Nanobody edits against an N-acetyltransferase domain-containing protein

The target, an N-acetyltransferase domain-containing protein: MITRPIEQRDNAAVREIIRESLESHGLAIPGSAYFDPQLGELAQFYDSLPHAGYWVVEVEGRVMGGVGIAPFGIAPFGTAICELQKLYLRPEVQGRGLSRLLMDEALSFAACHYGQCYLETTHSLRTACILYEKYGFRLLPEPLPGSEHSAMDAWYLKDLEPHP

The starting nanobody, numbered sequentially: QVKLEESGGGLVQAGRSLRLSCAASEHLSSIIVMGWFRQAPGKERESVAVIIIGNGRTSYADSVKGRFTISRDNAKKTLYLQMNSLKPEDTAVYYCAALYIGDSIQISWGQGTQVTVSS

In silico complex, binder last:
Amino acid sequence: MITRPIEQRDNAAVREIIRESLESHGLAIPGSAYFDPQLGELAQFYDSLPHAGYWVVEVEGRVMGGVGIAPFGIAPFGTAICELQKLYLRPEVQGRGLSRLLMDEALSFAACHYGQCYLETTHSLRTACILYEKYGFRLLPEPLPGSEHSAMDAWYLKDLEPHP
Amino acid sequence: QVKLEESGGGLVQAGRSLRLSCAASEHLSSIIVMGWFRQAPGKERESVAVIIIGNGRTSYADSVKGRFTISRDNAKKTLYLQMNSLKPEDTAVYYCAALYIGDSIQISWGQGTQVTVSS
Repeated sequence: MITRPIEQRDNAAVREIIRESLESHGLAIPGSAYFDPQLGELAQFYDSLPHAGYWVVEVEGRVMGGVGIAPFGIAPFGTAICELQKLYLRPEVQGRGLSRLLMDEALSFAACHYGQCYLETTHSLRTACILYEKYGFRLLPEPLPGSEHSAMDAWYLKDLEPHP
Repeated sequence: QVKLEESGGGLVQAGRSLRLSCAASEHLSSIIVMGWFRQAPGKERESVAVIIIGNGRTSYADSVKGRFTISRDNAKKTLYLQMNSLKPEDTAVYYCAALYIGDSIQISWGQGTQVTVSS
């Protein structure tokens, strides 16, 4: 099992994983990541942003999931707050600790550049919500200003400790 | 709406120090993050220094690292910016801001205080 930065060759597999996961939870709807214009070009999208990245996990040469970090664009605090984005795994590899590998990679990167990490999700993604809470994310009563995914109904914020 | 009031600005010679203060007009019930921002003539407003209230972690613009220090007092109602080794390029209007949970999650801004650094 290997985590690594996304490459252009991974774009199609990652889009498939994200879309299939959202479909299986009834979230192939406006206001979710399903319709994000960057979805087929994630490698290029994250490369174009300051202090951003997307990481994939490989199992036996196959991309099985990923996670992204991007600057969260709330003025005036956008240089201090990032967003954790698009954490998804293929169903057949869930329960094997891969989401923890991806979270550790993303949050280690985020802590080098940001003081807080924000994410949007839905309560129906129960396993993900449990994971976020175990990582010290706290639930917010509403989205931060600048939220772009109106179909989401759960919002979390984590204070990041300085990277050792 | 909570009001923030900056003070401590003024005219200062290059190489000298200045300390800015930002006081809240009333208690902010749940502050997430506070910061100092500046806008020079003809430029966009930029982040100078930020402090995360929950753990005290700070971050600084590269241009001020090692010279400026953001801090907050024990009462947690006053935010400070200690500005050492000032340069003419530090000339700007300085603003404080807070992201907090009131009736909703909101950002409050101060009115700004002018800092002018002469060579």

All structures and outcomes here are computed by comparing predicted interfaces, and none is measured.

The likely effect of V33->I, in CDR1, is stronger predicted binding. Valine touches only the target's F77, while isoleucine also reaches I81, so the extra carbon probably fills out a hydrophobic patch. This variant becomes the incumbent.

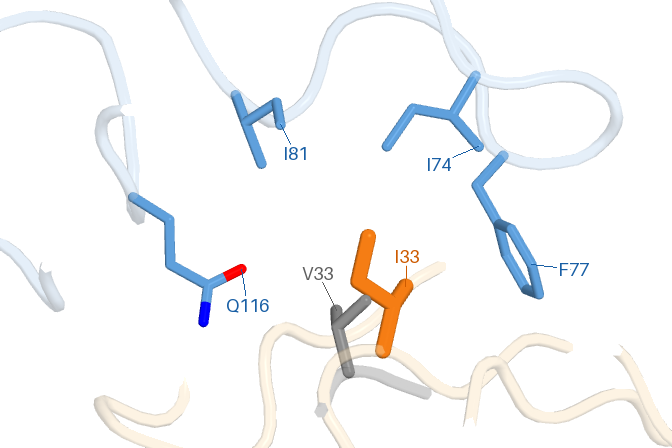
V33->I near the target's F77 and I81, with the old side chain gray, the new one orange and target residues blue. These views use one predicted model apiece and draw its polar contacts as dashes; a bond that most other predictions lack is treated as absent in the text.

With the incumbent as the baseline, I52->V + S104->H raises predicted affinity. In CDR2, valine keeps isoleucine's contacts with the target's G115 and Q116 and adds D159. In CDR3, serine only grazes the target's E142, whereas the longer histidine hydrogen bonds to it. Either edit could be responsible, and both carry forward.

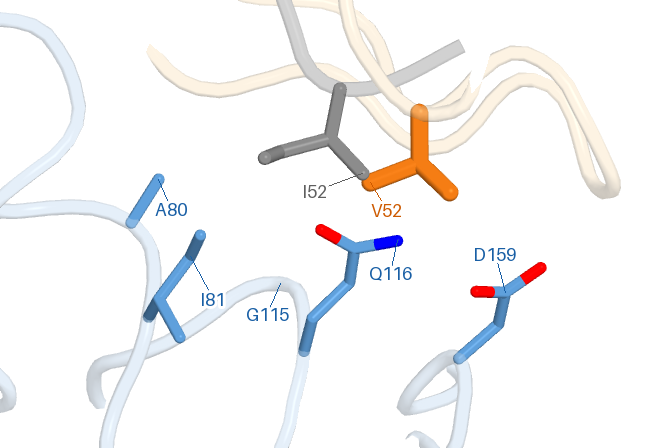
I52->V beside the target's G115, Q116 and D159.

The variant I32->L + V50->Y classifies as strongly affinity-enhancing in the prediction. CDR1's residue 32 still rests on the target's L157 and gains a backbone hydrogen bond to Q116. In CDR2, valine sits on the target's F77, but tyrosine reaches A80 and G115 and hydrogen bonds to the G115 backbone. Glycine leaves its backbone accessible, which plausibly suits a ring tipped with a hydroxyl. Both edits join the incumbent.

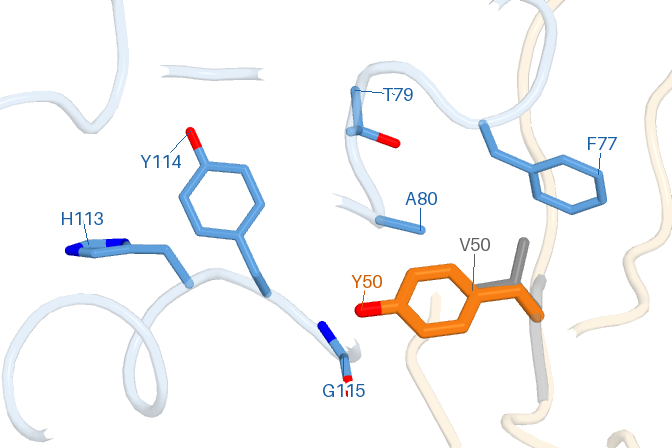
V50->Y with the target's F77, A80 and G115.

If I had to sum up the prediction for Y50->V + V52->I in a word, it'd be worse. Isoleucine touches the same target residues as valine at 52, but position 50 falls back to F77, giving up A80 and G115. The binder's L32 also loses its bond to Q116. I suspect the missing tyrosine, though two edits are involved. The incumbent stays.

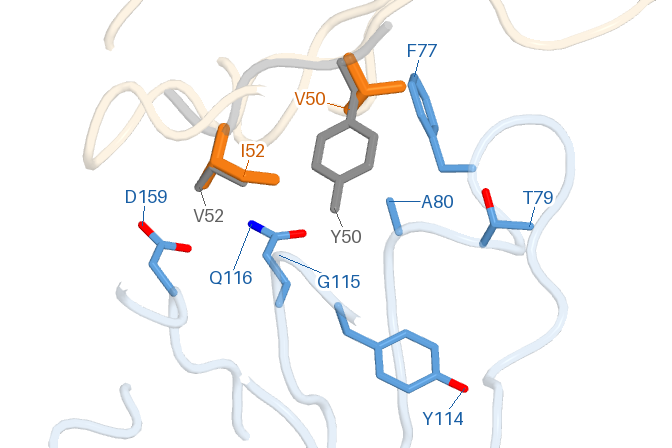
Y50->V + V52->I near the target's F77, A80, G115 and D159.

Binding is expected to get much weaker with N55->S + L99->N. In the incumbent, CDR2's N55 lies against the target's D159 and hydrogen bonds to E161 and the L160 backbone, while CDR3's L99 covers I74 and F77. The variant has no reliably predicted placement, so its contacts can't be read. Serine may be too short, or asparagine too polar for that greasy patch.

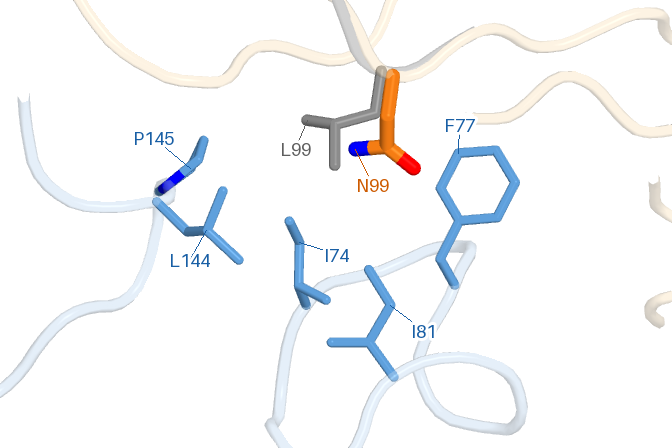
L99->N, overlaid on the earlier design's pose, with the target's I74 and F77.

Relative to the incumbent, G35->S + R57->I sharply lowers predicted affinity. Serine in CDR1 makes fuller contact with the target's F77 than glycine does. In CDR2, arginine hydrogen bonds to the target backbone at A111, Y114 and L160, while isoleucine keeps only the packing on P162. Losing those bonds seems the likelier cause, but crowding by serine can't be excluded.

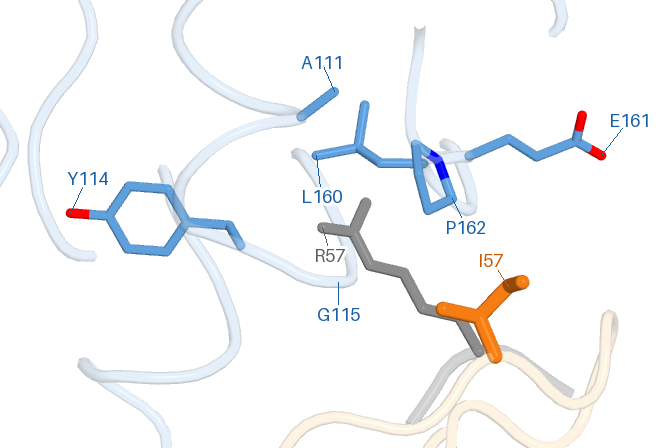
R57->I with the target's A111, Y114, L160 and P162.

The CDR3 edit D103->Y comes out as affinity-neutral in the prediction. Aspartate and tyrosine both just brush the target's E142, so this position probably lies too far out for its chemistry to matter much. The incumbent keeps aspartate.

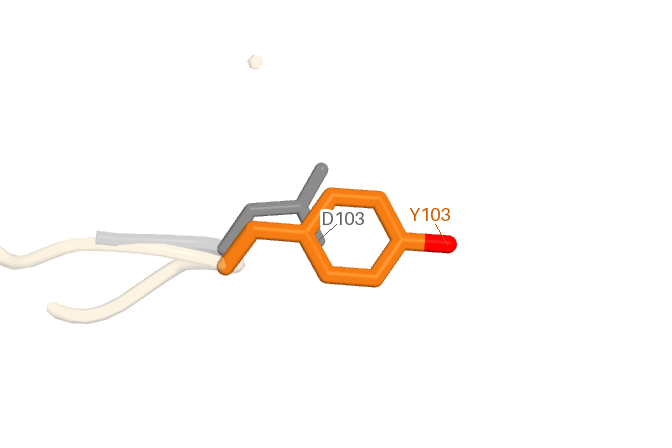
D103->Y, with no target residue near enough to draw.

My one-word summary of the prediction for I105->R is worse. This CDR3 isoleucine lies along the target's loop from L140 to P145, with a backbone hydrogen bond to E142. Arginine finds no lasting contact, despite that nearby acid. The binder's I101, G102 and Q106 pick up contacts with E142, but these apparently can't replace the hydrophobic packing.

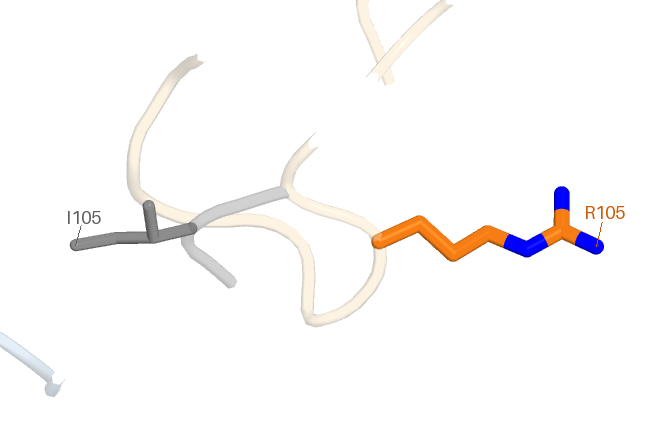
I105->R, with the old binder overlaid on the new pose and no target residue near enough to draw.

The likely effect of A98->W + I105->W, both in CDR3, is far weaker predicted binding. Position 98 hardly meets the target's F77 with either side chain. Tryptophan at 105 keeps most of isoleucine's contacts but drops the target's P141, and the binder's L32 loses its bond to Q116. Such modest changes don't explain the size of the drop, though two bulky rings may strain the loop.

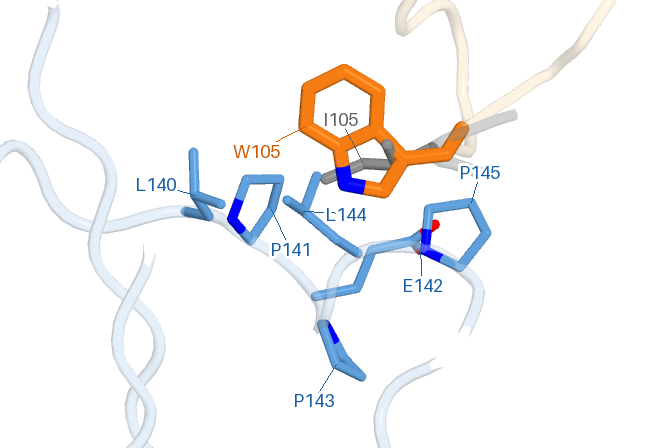
I105->W along the target's L140 to P145.

Taking the incumbent as the baseline, L99->R lowers predicted affinity. Arginine still meets the target's F77 but loses I74, as does the binder's I107, and the binder's I105 slips off P141. A charged side chain probably sits poorly in this hydrophobic cluster and disturbs its neighbors.

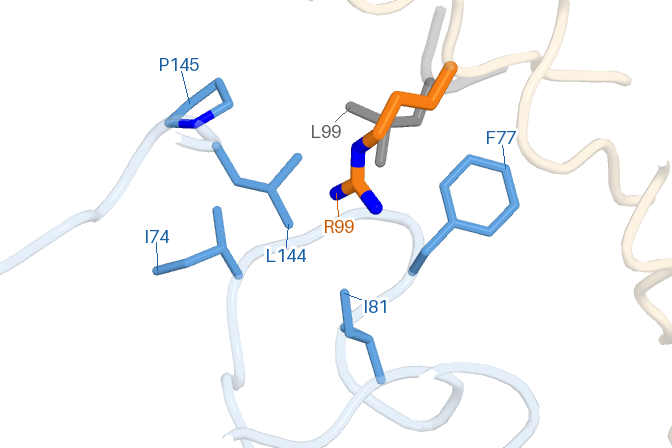
L99->R beside the target's I74 and F77.

The prediction classes N55->F as affinity-reducing. Phenylalanine spreads over the target's D159 through P162, touching more residues than asparagine, but it can't make the hydrogen bonds to E161 and the L160 backbone. The binder's Y50 also stops packing on G115. Extra surface seems a poor trade for polar bonds here.

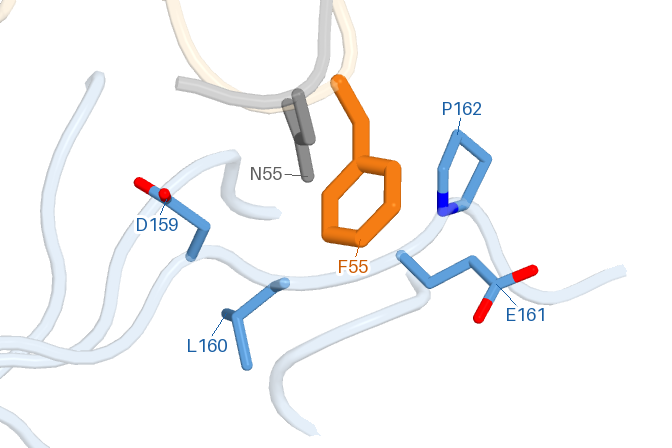
N55->F with the target's D159, L160, E161 and P162.

In a word, the prediction for L32->I is neutral. Both side chains rest on the target's L157, and the backbone bond to Q116 disappears at no evident cost. This reversal suggests that Y50 supplies most of the gain from I32->L + V50->Y, and that the Q116 bond matters little. The incumbent keeps leucine.

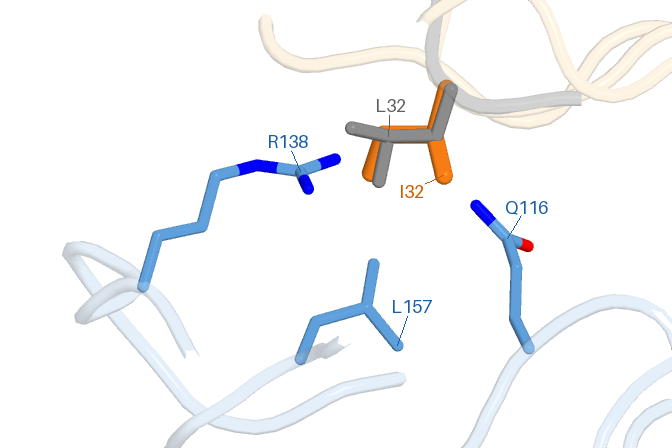
L32->I near the target's Q116 and L157.

With Y50->N + L99->M, the expected effect is much weaker binding. Methionine preserves leucine's contacts with the target's I74 and F77. Asparagine packs on F77 and hydrogen bonds to its backbone, but leaves A80 and G115, and the binder's R57 loses its bond to L160. Tyrosine's reach looks important again, although methionine may share the blame.

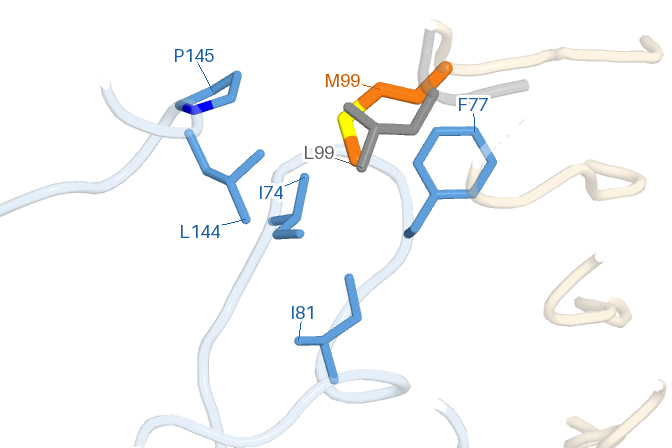
L99->M beside the target's I74 and F77.

Compared with the incumbent, I33->A greatly lowers predicted affinity. Both residues touch the target's F77, and the incumbent's isoleucine no longer shows its I81 contact, so contact partners alone don't explain this. With isoleucine also beating valine, my inference is that the position needs hydrophobic volume, and alanine leaves a gap.

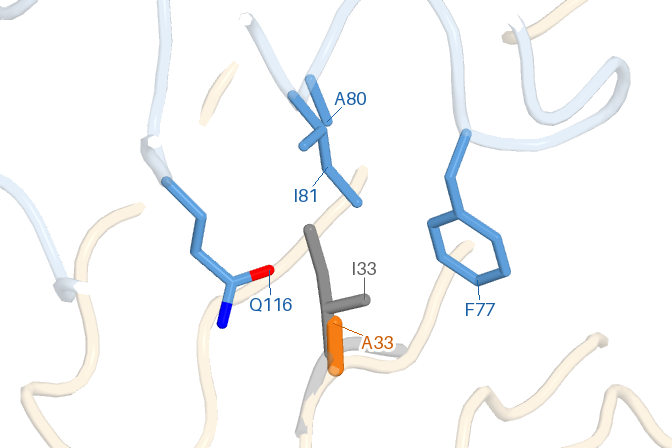
I33->A near the target's F77 and I81.

The variant N55->Y is classed as strongly affinity-reducing in the prediction. Tyrosine packs along the target's D159 to E161 and keeps a hydrogen bond to E161, but like phenylalanine it loses the one to the L160 backbone. That bond, or simply asparagine's small size, may be what counts. The contacts don't show why tyrosine fares worse than phenylalanine.

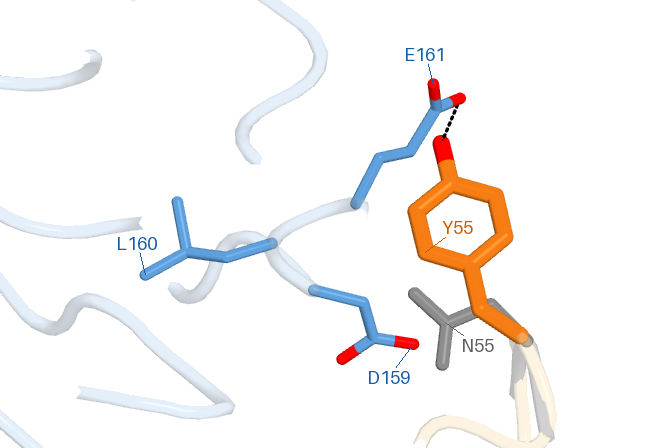
N55->Y with the target's D159, L160 and E161.

Summed up briefly, the prediction for Y50->V + R57->F is far worse. Valine again retreats to the target's F77. Phenylalanine packs on the target's A80 and H113 to G115, partly taking over tyrosine's ground, but makes none of arginine's backbone bonds. The drop exceeds that of Y50->V + V52->I, which hints that arginine matters in its own right.

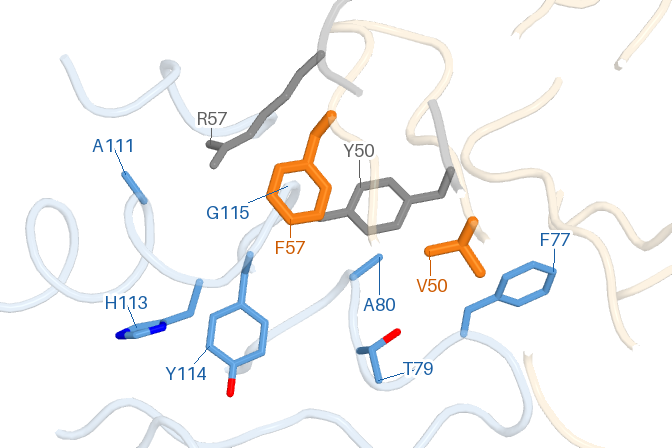
Y50->V + R57->F with the target's F77, A80, H113, Y114 and G115.

The best design overall is the incumbent carrying I32->L + V33->I + V50->Y + I52->V + S104->H. It has a confidently modelled interface and is predicted to bind far better than the start.

Its sequence: QVKLEESGGGLVQAGRSLRLSCAASEHLSSILIMGWFRQAPGKERESVAYIVIGNGRTSYADSVKGRFTISRDNAKKTLYLQMNSLKPEDTAVYYCAALYIGDHIQISWGQGTQVTVSS

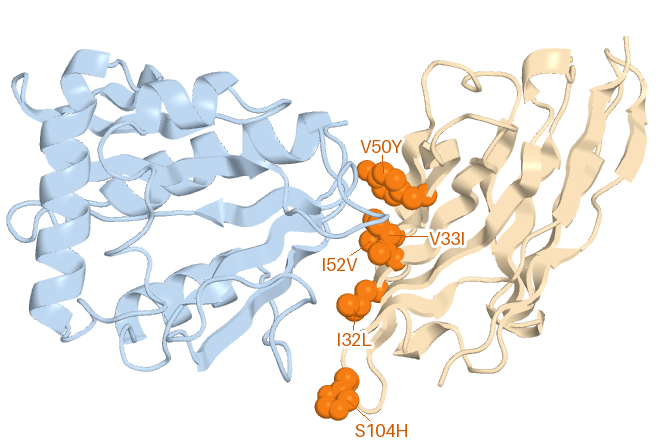
The whole final complex, target pale blue and binder pale orange, with side chains that differ from the start as orange spheres.

For this target, the predictions favor hydrophobic cover over the I74, P76 and F77 loop, supplied by the binder's I33, L99 and I107 along with the untested framework residues F37 and W109. They also favor isoleucine at binder position 105 against the target's L140 to P145 loop, with H104 alongside bonding to E142, though that histidine is never tested alone.

In CDR2, the predictions favor side chains that hydrogen bond to the target's backbone: Y50 to G115, N55 to L160, and R57 to A111, Y114 and L160. The evidence for R57 comes only from paired edits. Binder position 32 accepts leucine or isoleucine, and 103 accepts aspartate or tyrosine. The predictions count against shrinking 33 or 50, putting arginine at 99 or 105, placing an aromatic ring at 55 and, less certainly, making 57 hydrophobic or putting tryptophans at both 98 and 105.